The target was an IPT/TIG domain-containing protein from Deinococcus.

Target sequence: MRVFFLSSLLTVGAVGLGLTSCAPAAQVAGVTVTPVLIKLSPAAARGENVTVQGRYLGGPATSKVLLGADGNGAGGYAIPASAVVSWTDSQIVFTVPSNAPVGGSWLYVEVGGMRSTGLPFSVRQ

Starting nanobody, numbered sequentially along the chain: EVQLVESGGGLVQAGGSLRLFCAASGFISSFNFVAWLRQAPGKRREWVAMIDSDGDTDYADSVKDRFTISRDNAKNTVSLQMNSLKPEDTAIYFCAAQEIDEGVPPTAKKHWGQGTQVTVSS

Predicted starting complex, target first:
């Protein structure tokens, strides 16, 4: 059952000048909600865009995408802010960084210090 | 409590085939995705193949075109068909699944099996 609680914060859209909506993590009775990853593009080469679908993804100001981690979230690196194409509470589009190591790993999203569970993701040549 | 149990491992000669099965105590169709991973001696665990709730699949480059993941909701299993096996495919193979708990607040849970040994002799 999906239950949405109105957070005390609002997502504000910006006119198409590359601004993104920023929404802090939702809170329910003082509990920070963990971001949830649902689906992402299968594999992508460096320079290609990846779409991540999820919930409670916050916004780019308080959040990061982690690539190259293992299934427990160890290792890995945050993509640079310049790689983010768009970021909403339910969807992130990013460009695979030019220095991303080729191979399979796990993708995570961290919002306000709260890390999602991971999804498998491969950087192609 | 969801439990995942792998089966179908064993010893096979290089060039041979094996089919692994992952059975779930809950409904396999309720998982956001199911993945196969493997861990060879002295190596970290790496993912090998995945199938999501829409039926979309992805594979590690090292197994692409040799391994096929599939889901059988009627039998409540996910399987991994492994063809053209090589000695470097020798590993313990694990299935893992993600469940999205729609509680308040919603959370994602990852479940792991105990693993099944695959040994490929030259």
């Amino acid at each position: 059952m999906r239950v949405f609680f109105l957070s005390s914060l609002l997502t504000v859209g910006a006119v198409g000048l590359g601004l993104t909506s920023c929404a802090p993590a939702a809170q329910v009775a003082g509990v920070t909600v963990t971001p949830v990853l649902i689906k992402l593009s299968p594999a992508a080469a460096r320079g290609e865009n990846v779409t991540v679908q999820g919930r409670y993804l916050g916004g780019p100001a308080t959040s990061k995408v982690l690539l190259g981690a293992d299934g427990n979230g160890a290792g890995g690196y945050a993509i640079p802010a310049s790689a983010v194409v768009s970021w909403t509470d339910s969807q992130i589009v990013f460009t695979v960084p030019s220095n991303a190591p080729v191979g399979g790993s796990w993708l995570y999203v961290e919002v306000g210090g709260m890390r999602s569970t991971g999804l498998p993701f491969s950087v192609r040549q | 409590e969801v439990q995942l149990v792998e089966s179908g491992g064993g010893l096979v000669q290089a060039g041979g085939s094996l089919r692994l099965f992952c059975a779930a105590s809950g409904f396999i169709s309720s998982f956001n995705f199911v993945a196969w991973l493997r861990q060879a001696p002295g190596k970290r665990r790496e993912w090998v193949a995945m199938i999501d709730s829409d039926g979309d699949t992805d594979y590690a480059d090292s197994v692409k075109d040799r391994f096929t993941i599939s889901r059988d909701n009627a039998k409540n299993t996910v399987s991994l068909q492994m063809n053209s096996l090589k000695p470097e495919d020798t590993a313990i193979y694990f299935c893992a699944a993600q469940e999205i708990d729609e509680g308040v607040p919603p959370t994602a849970k990852k479940h792991w099996g105990q693993g099944t040994q695959v040994t490929v002799s030259s």

Every structure and effect here came from a computer prediction of the interface, not from measurement.

## Design 1: Gln98 to Ile

Gln98, in the binder's CDR3 loop, hydrogen-bonded to target Thr117 and the backbone of target Gly118. The predicted verdict on changing it to Ile was a loss. No reliable binding arrangement emerged, perhaps because the Ile side chain cannot make those bonds. The starting design remained the baseline.

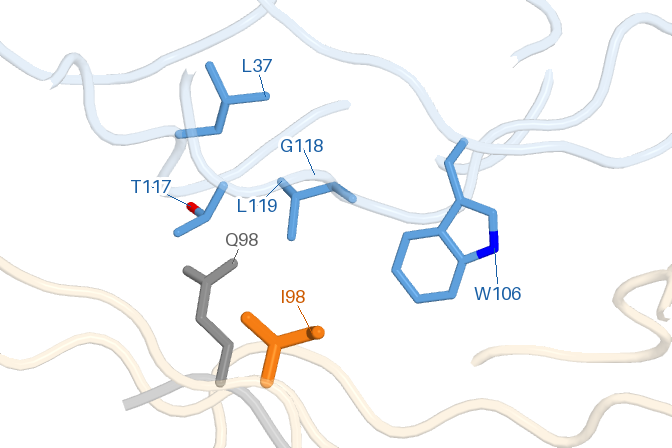
Gln98 to Ile, with the old side chain gray, the new one orange and target residues, including Thr117 and Gly118, blue. Here and below, any dashes link polar atoms that lie close in one sampled model; the text counts only contacts that most of the models share.

## Design 2: Asp54 to Tyr

Asp54 was one of three CDR2 aspartates forming salt bridges with target Lys39. Changing it to Tyr was expected to weaken binding. The binder's placement became uncertain, so the missing negative charge was only a plausible cause. Asp54 stayed.

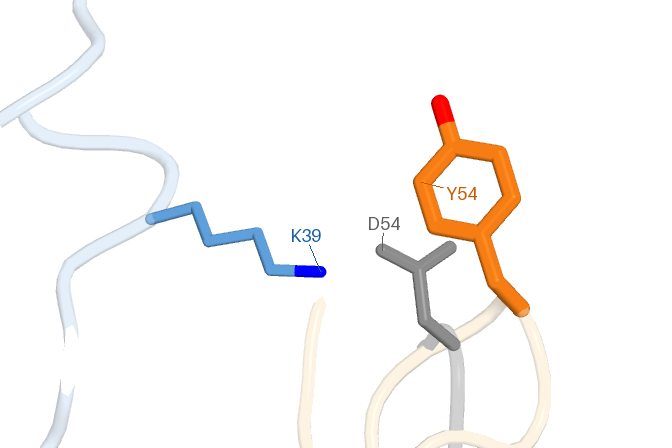
Asp54 to Tyr, with target Lys39.

## Design 3: Phe33 to Leu, Gly103 to Arg, Pro105 to Leu

Phe33 in CDR1 rested against target Trp106, Leu119 and Pro120. In CDR3, Gly103 had no lasting partner, and Pro105 touched target Val33. With all three changed, predicted binding improved over the baseline.

Leu33 kept only target Pro120, Arg103 found no consistent contact, and Leu105 reached target Val28. Binder Gln98 and Lys110 gained hydrogen bonds to the target backbone at Leu37 and Gly118, respectively. CDR3 may have settled better, although no single change could take the credit. All three entered the baseline.

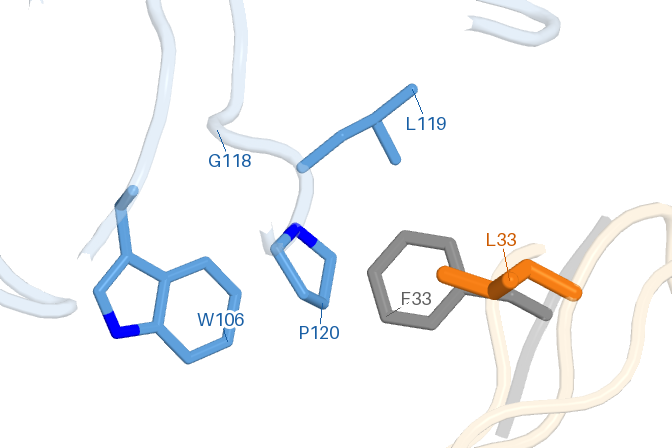
Phe33 to Leu, with target Trp106, Leu119 and Pro120.

## Design 4: Asp58 to Phe

Asp58 in CDR2 lay against target Pro42. With Phe there, interaction with the target was predicted to be strongly disfavoured. The complex could not be modelled with confidence, possibly because the ring was too bulky for the site, and the change was dropped.

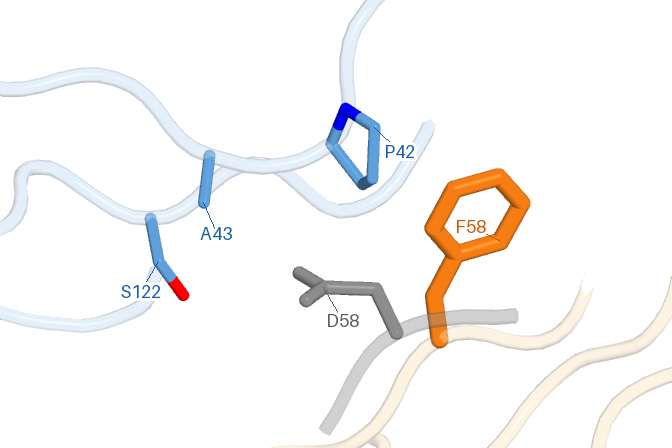
Asp58 to Phe, with target Pro42, Ala43 and Ser122.

## Design 5: Asp58 to Ala

The same Asp58, beside target Pro42, next became Ala. Relative to the baseline, this design probably bound better, according to the prediction.

Ala kept the proline contact, and a close approach between two positive residues, binder Lys64 and target Arg124, disappeared. Taken with the Phe result, this suggested that a small, uncharged side chain suited the spot. Ala58 was carried forward.

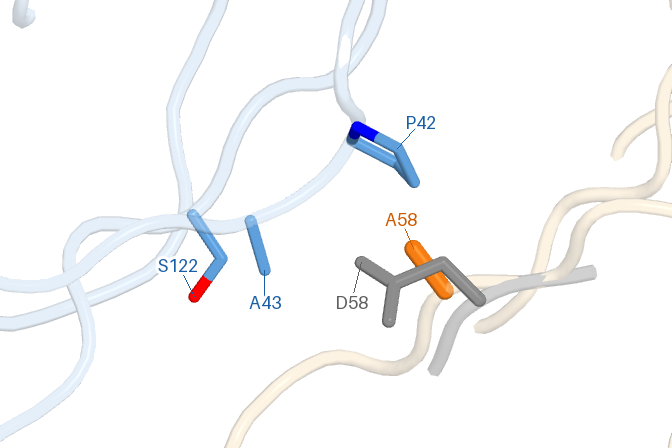
Asp58 to Ala, with target Pro42, Ala43 and Ser122.

## Design 6: Ala108 to Val

Ala108 in CDR3 touched target Thr117. For the change to Val, the model expected binding to hold.

Val kept that contact and added target Val36, but binder Gln98 lost its hydrogen bonds to target Leu37 and Thr117. The extra nonpolar contact and the lost bonds may have cancelled out. The baseline kept Ala.

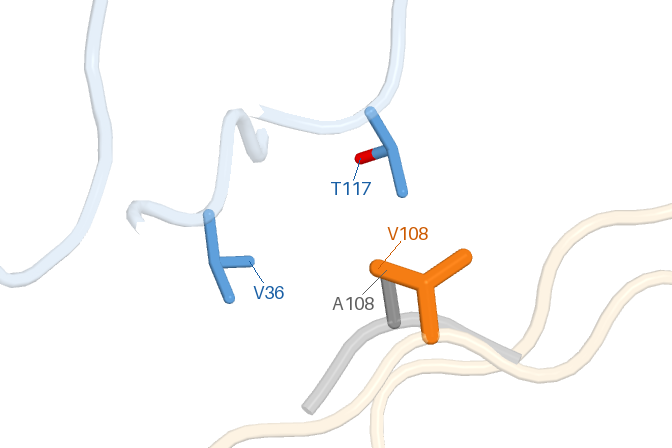
Ala108 to Val, with target Val36 and Thr117.

## Design 7: Asp52 to Tyr

Asp52 in CDR2 formed another of the salt bridges to target Lys39. The computed verdict on Tyr here was a large gain.

Tyr lay against that lysine and hydrogen-bonded to the backbone of target Leu40. Binder Met50 gained contact with target Pro42, and binder Asp56 nestled against the lysine. Binder Gln98 traded its bond to target Thr117 for one to the target's Ile38 backbone, while binder Ala108 eased away from that threonine.

With two aspartates still pairing with the lysine's charge, a ring against its hydrocarbon stem was probably worth more than a third. Tyr52 joined the baseline.

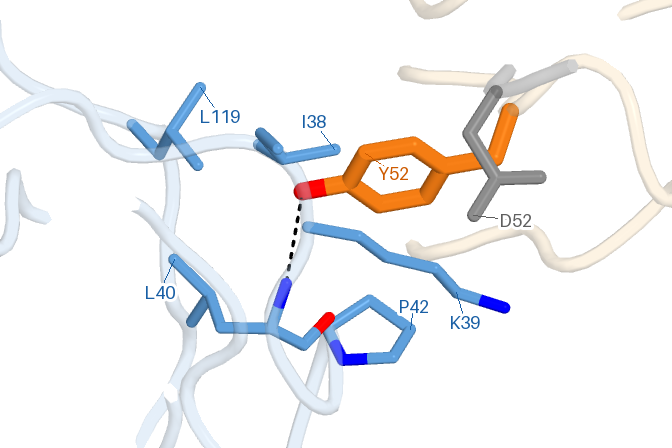
Asp52 to Tyr, with target Lys39, Leu40 and Pro42.

## Design 8: Asp56 to Glu

Asp56 in CDR2 both leaned on target Lys39 and paired with its charge. Lengthening it to Glu was expected to leave binding about as it was. Glu kept the salt bridge but rested on target Pro42 instead, suggesting that charge mattered more than length. Asp56 stayed.

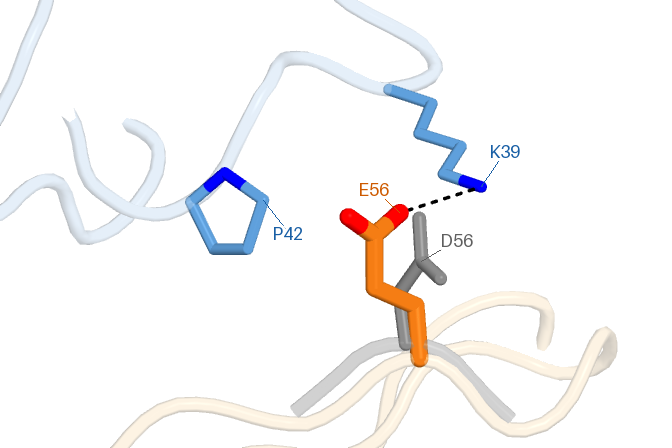
Asp56 to Glu, with target Lys39 and Pro42.

## Design 9: Ile100 to Leu

Ile100 in CDR3 sat against target Ile38. With Leu in its place, predicted binding deteriorated versus the baseline.

Leu touched the same residue, and binder Leu33 and Trp47 gained contacts. However, binder Gln98 lost its bond to the target's Ile38 backbone, and binder Lys110 left target Thr117. Moving the side chain's branch point may have nudged the loop, and the change was dropped.

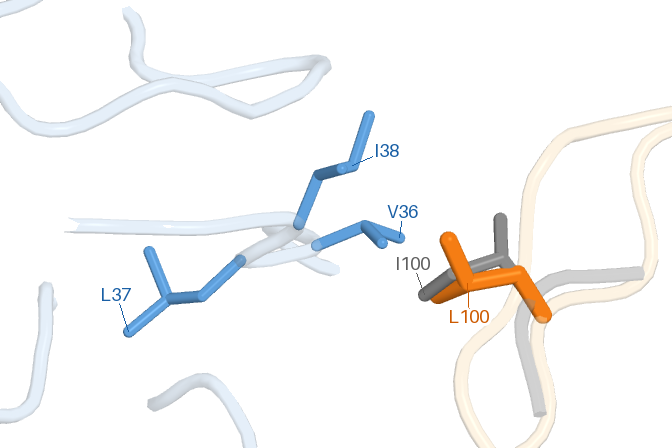
Ile100 to Leu, with target Val36, Leu37 and Ile38.

## Design 10: Pro106 to Arg

Pro106 in CDR3 was tucked against target Arg55 and Tyr56. In the Arg variant, the modelled interaction was heavily disfavoured.

The new side chain still touched target Arg55, putting two positive charges together, and lost the tyrosine. The same Gln98 and Lys110 contacts vanished as in design 9. Repulsion and the loss of proline's stiffness were both plausible causes. Pro106 stayed.

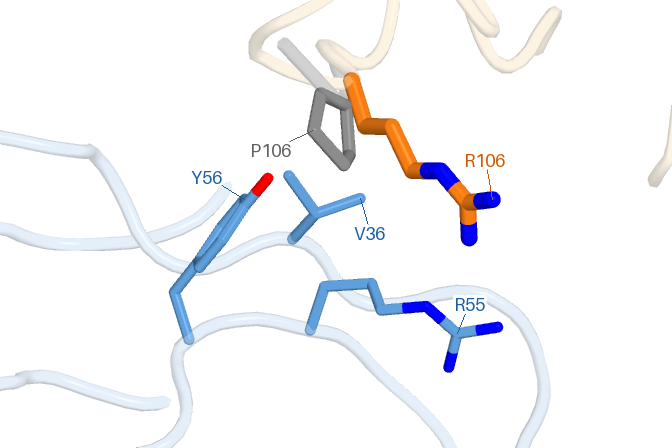
Pro106 to Arg, with target Arg55 and Tyr56.

## Design 11: Ala108 to Ser

In this baseline, binder Ala108 only grazed target Val36, Leu37 and Thr117. By comparison, the Ser version probably bound worse, going by the prediction.

Ser hydrogen-bonded to target Thr117, but binder Lys110 lost contact with that residue, and binder Gln98 again lost its bond to target Ile38. The new bond apparently did not repay those losses, so Ala was kept.

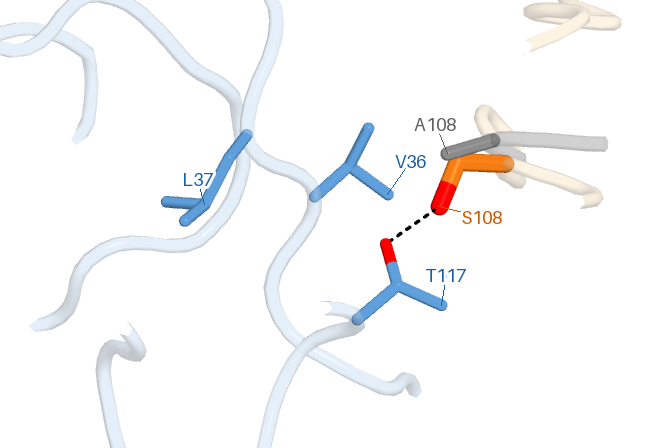
Ala108 to Ser, with target Val36, Leu37 and Thr117.

## Design 12: Ala108 to Lys

Binder Ala108, with the same faint contacts, then became Lys. For this change, the model expected binding to fall sharply.

Lys found no stable partner, and the binder shifted. Despite some new contacts elsewhere, its framework Trp47 lost target Gly104 and Trp106, and its Gln98 lost the backbone of target Leu37. A long, charged side chain probably could not fit this largely nonpolar spot. The baseline was unchanged.

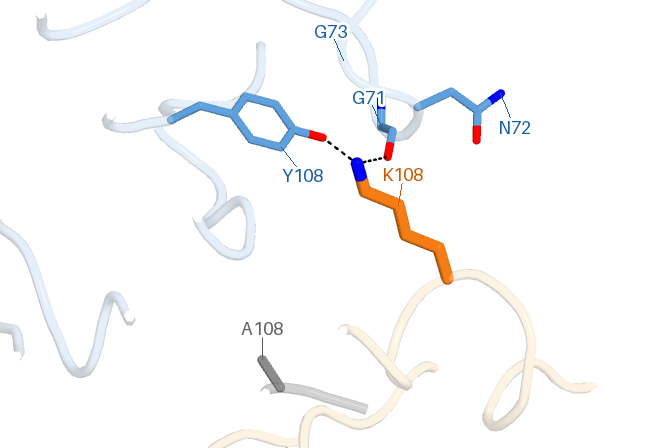
Ala108 to Lys, with the old binder laid onto the new pose and target Gly71, Asn72, Gly73 and Tyr108 drawn.

## Design 13: Leu33 to Val

Leu33 in CDR1 brushed target Leu119 and Pro120. Shortening it to Val drew a predicted verdict of a loss.

Val grazed only the target leucine. Binder Gln98 and Ile100 both left target Ile38, for target Thr117 and Val36 respectively. Even a lightly touching residue may therefore have helped position CDR3. Leu33 stayed.

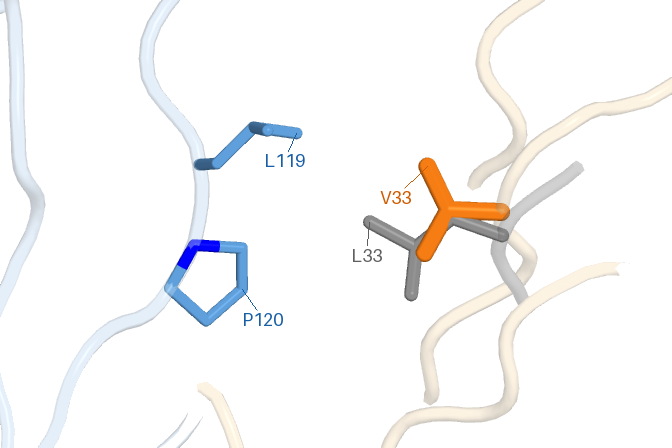
Leu33 to Val, with target Leu119 and Pro120.

## Design 14: Leu105 to Pro

Leu105 in CDR3 rested on target Val28. Restoring the original Pro was expected to weaken binding greatly.

Pro made no lasting contact, and the binder moved. Some contacts formed elsewhere, but binder Tyr52 and Gln98 lost their hydrogen bonds to the target backbone. Leu, which was kept, seemed to anchor the loop, and may also have contributed to the gain in design 3.

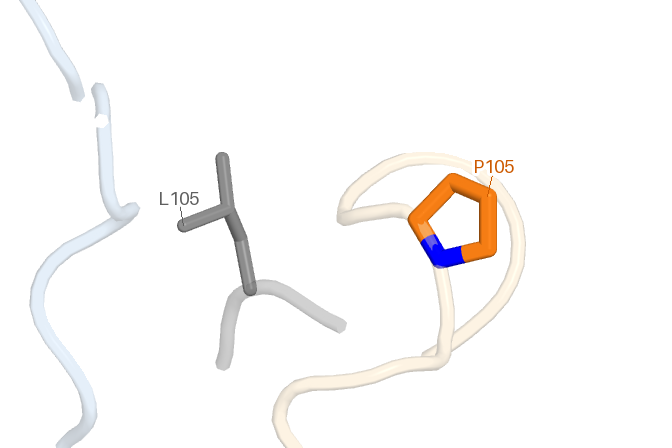
Leu105 to Pro, with the old binder laid onto the new pose and no target residue near enough to draw.

## Design 15: Met50 to Gln

Met50 in CDR2 touched target Pro42 and Pro120. With Gln there, computed binding deteriorated steeply versus the baseline.

Gln kept only target Pro120. Binder Trp47 lost target Gly104 and Trp106, and binder Gln98 lost its bond to target Ile38. A polar amide was probably a poor substitute for a greasy side chain between two proline rings. Met50 stayed.

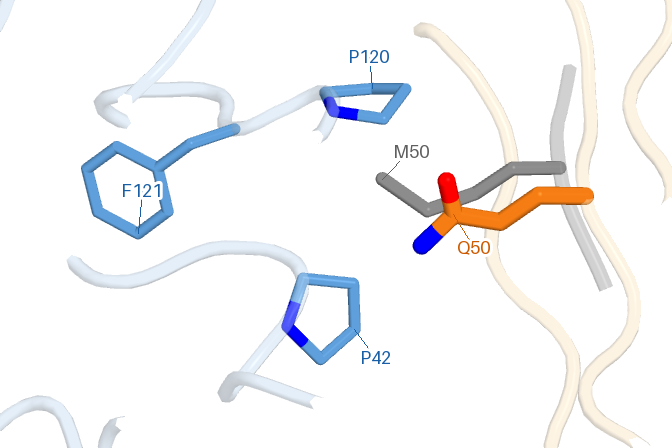
Met50 to Gln, with target Pro42, Pro120 and Phe121.

## Design 16: Leu105 to Ile

Binder Leu105, the partner of target Val28, became Ile. Under this variant, the predicted interaction was essentially unaffected. Ile settled against target Val31, Val33 and Tyr56 instead, suggesting that this nonpolar region could hold either branched side chain. The baseline kept Leu.

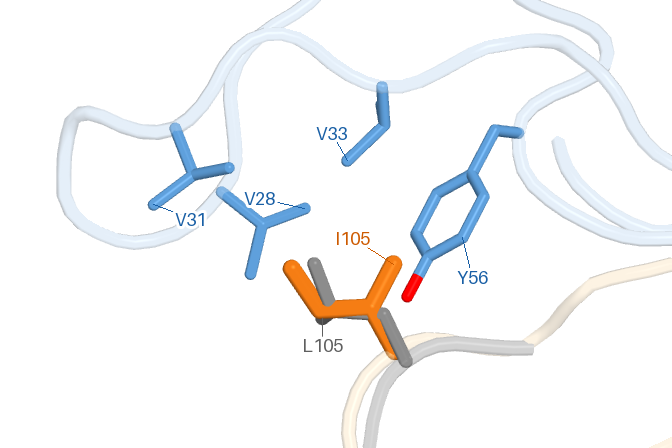
Leu105 to Ile, with target Val28, Val31, Val33 and Tyr56.

## Design 17: Tyr52 to Asp, Gln98 to Ile, Ala108 to Gln

Binder Tyr52 lay on target Lys39 and bonded to the target backbone at Leu40, as binder Gln98 did at Leu37 and Ile38. Binder Ala108 skimmed target Val36, Leu37 and Thr117. Relative to the baseline, the combination was predicted to bind far worse.

Asp52 only brushed target Lys39, and Ile98 only target Leu119, although Gln108 touched and hydrogen-bonded to target Thr117. Binder Glu102 gained contacts, while binder Asn32 lost its backbone bond and binder Leu37 left target Trp106. Losing the backbone bonds probably hurt, but the three changes could not be separated. None was kept.

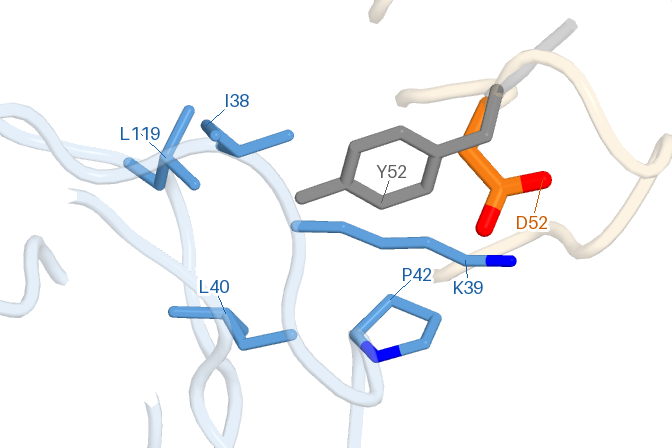
Tyr52 to Asp, with target Ile38, Lys39 and Leu40.

## The best design and its lessons

Design 7 was the best overall, with much better predicted binding than the start and a confidently modelled interface. It carried Phe33 to Leu, Asp52 to Tyr, Asp58 to Ala, Gly103 to Arg and Pro105 to Leu.

Final sequence: EVQLVESGGGLVQAGGSLRLFCAASGFISSFNLVAWLRQAPGKRREWVAMIYSDGDTAYADSVKDRFTISRDNAKNTVSLQMNSLKPEDTAIYFCAAQEIDERVLPTAKKHWGQGTQVTVSS

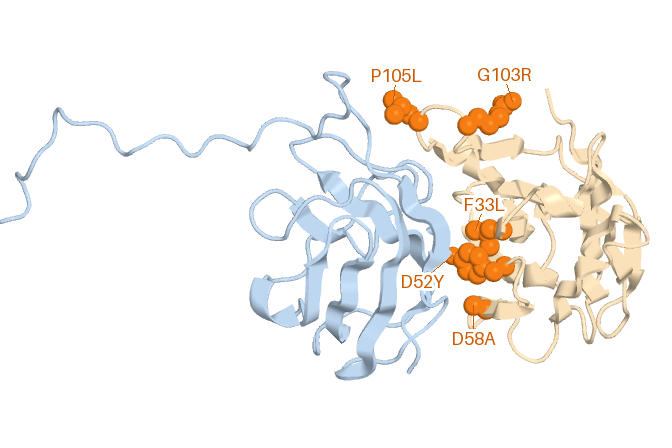
The final complex, with the target pale blue, the binder pale orange and side chains that differ from the start as orange spheres.

The predictions favoured a binder that hydrogen-bonded to the backbone of the target strand from Leu37 to Leu40, using its own Asn32, Tyr52 and Gln98. Around target Lys39, they preferred a ring at binder position 52 and acids at 54 and 56. Binder Glu102 supplied a further salt bridge, to target Arg55.

Nonpolar contacts carried much of the rest. The binder's framework Leu37 and Trp47, never varied, covered target Trp106. The predictions also favoured greasy Met at binder position 50, small Ala at 58, Leu over Val at 33, Ile over Leu at 100, Leu or Ile at 105, Pro at 106, and Ala or Val at 108.

They disfavoured a bulky ring at 58, a polar amide at 50, Pro at 105, Ser or Lys at 108, and positive charge beside target Arg55. New contacts generally brought no predicted benefit when the hydrogen bonds along the target strand gave way.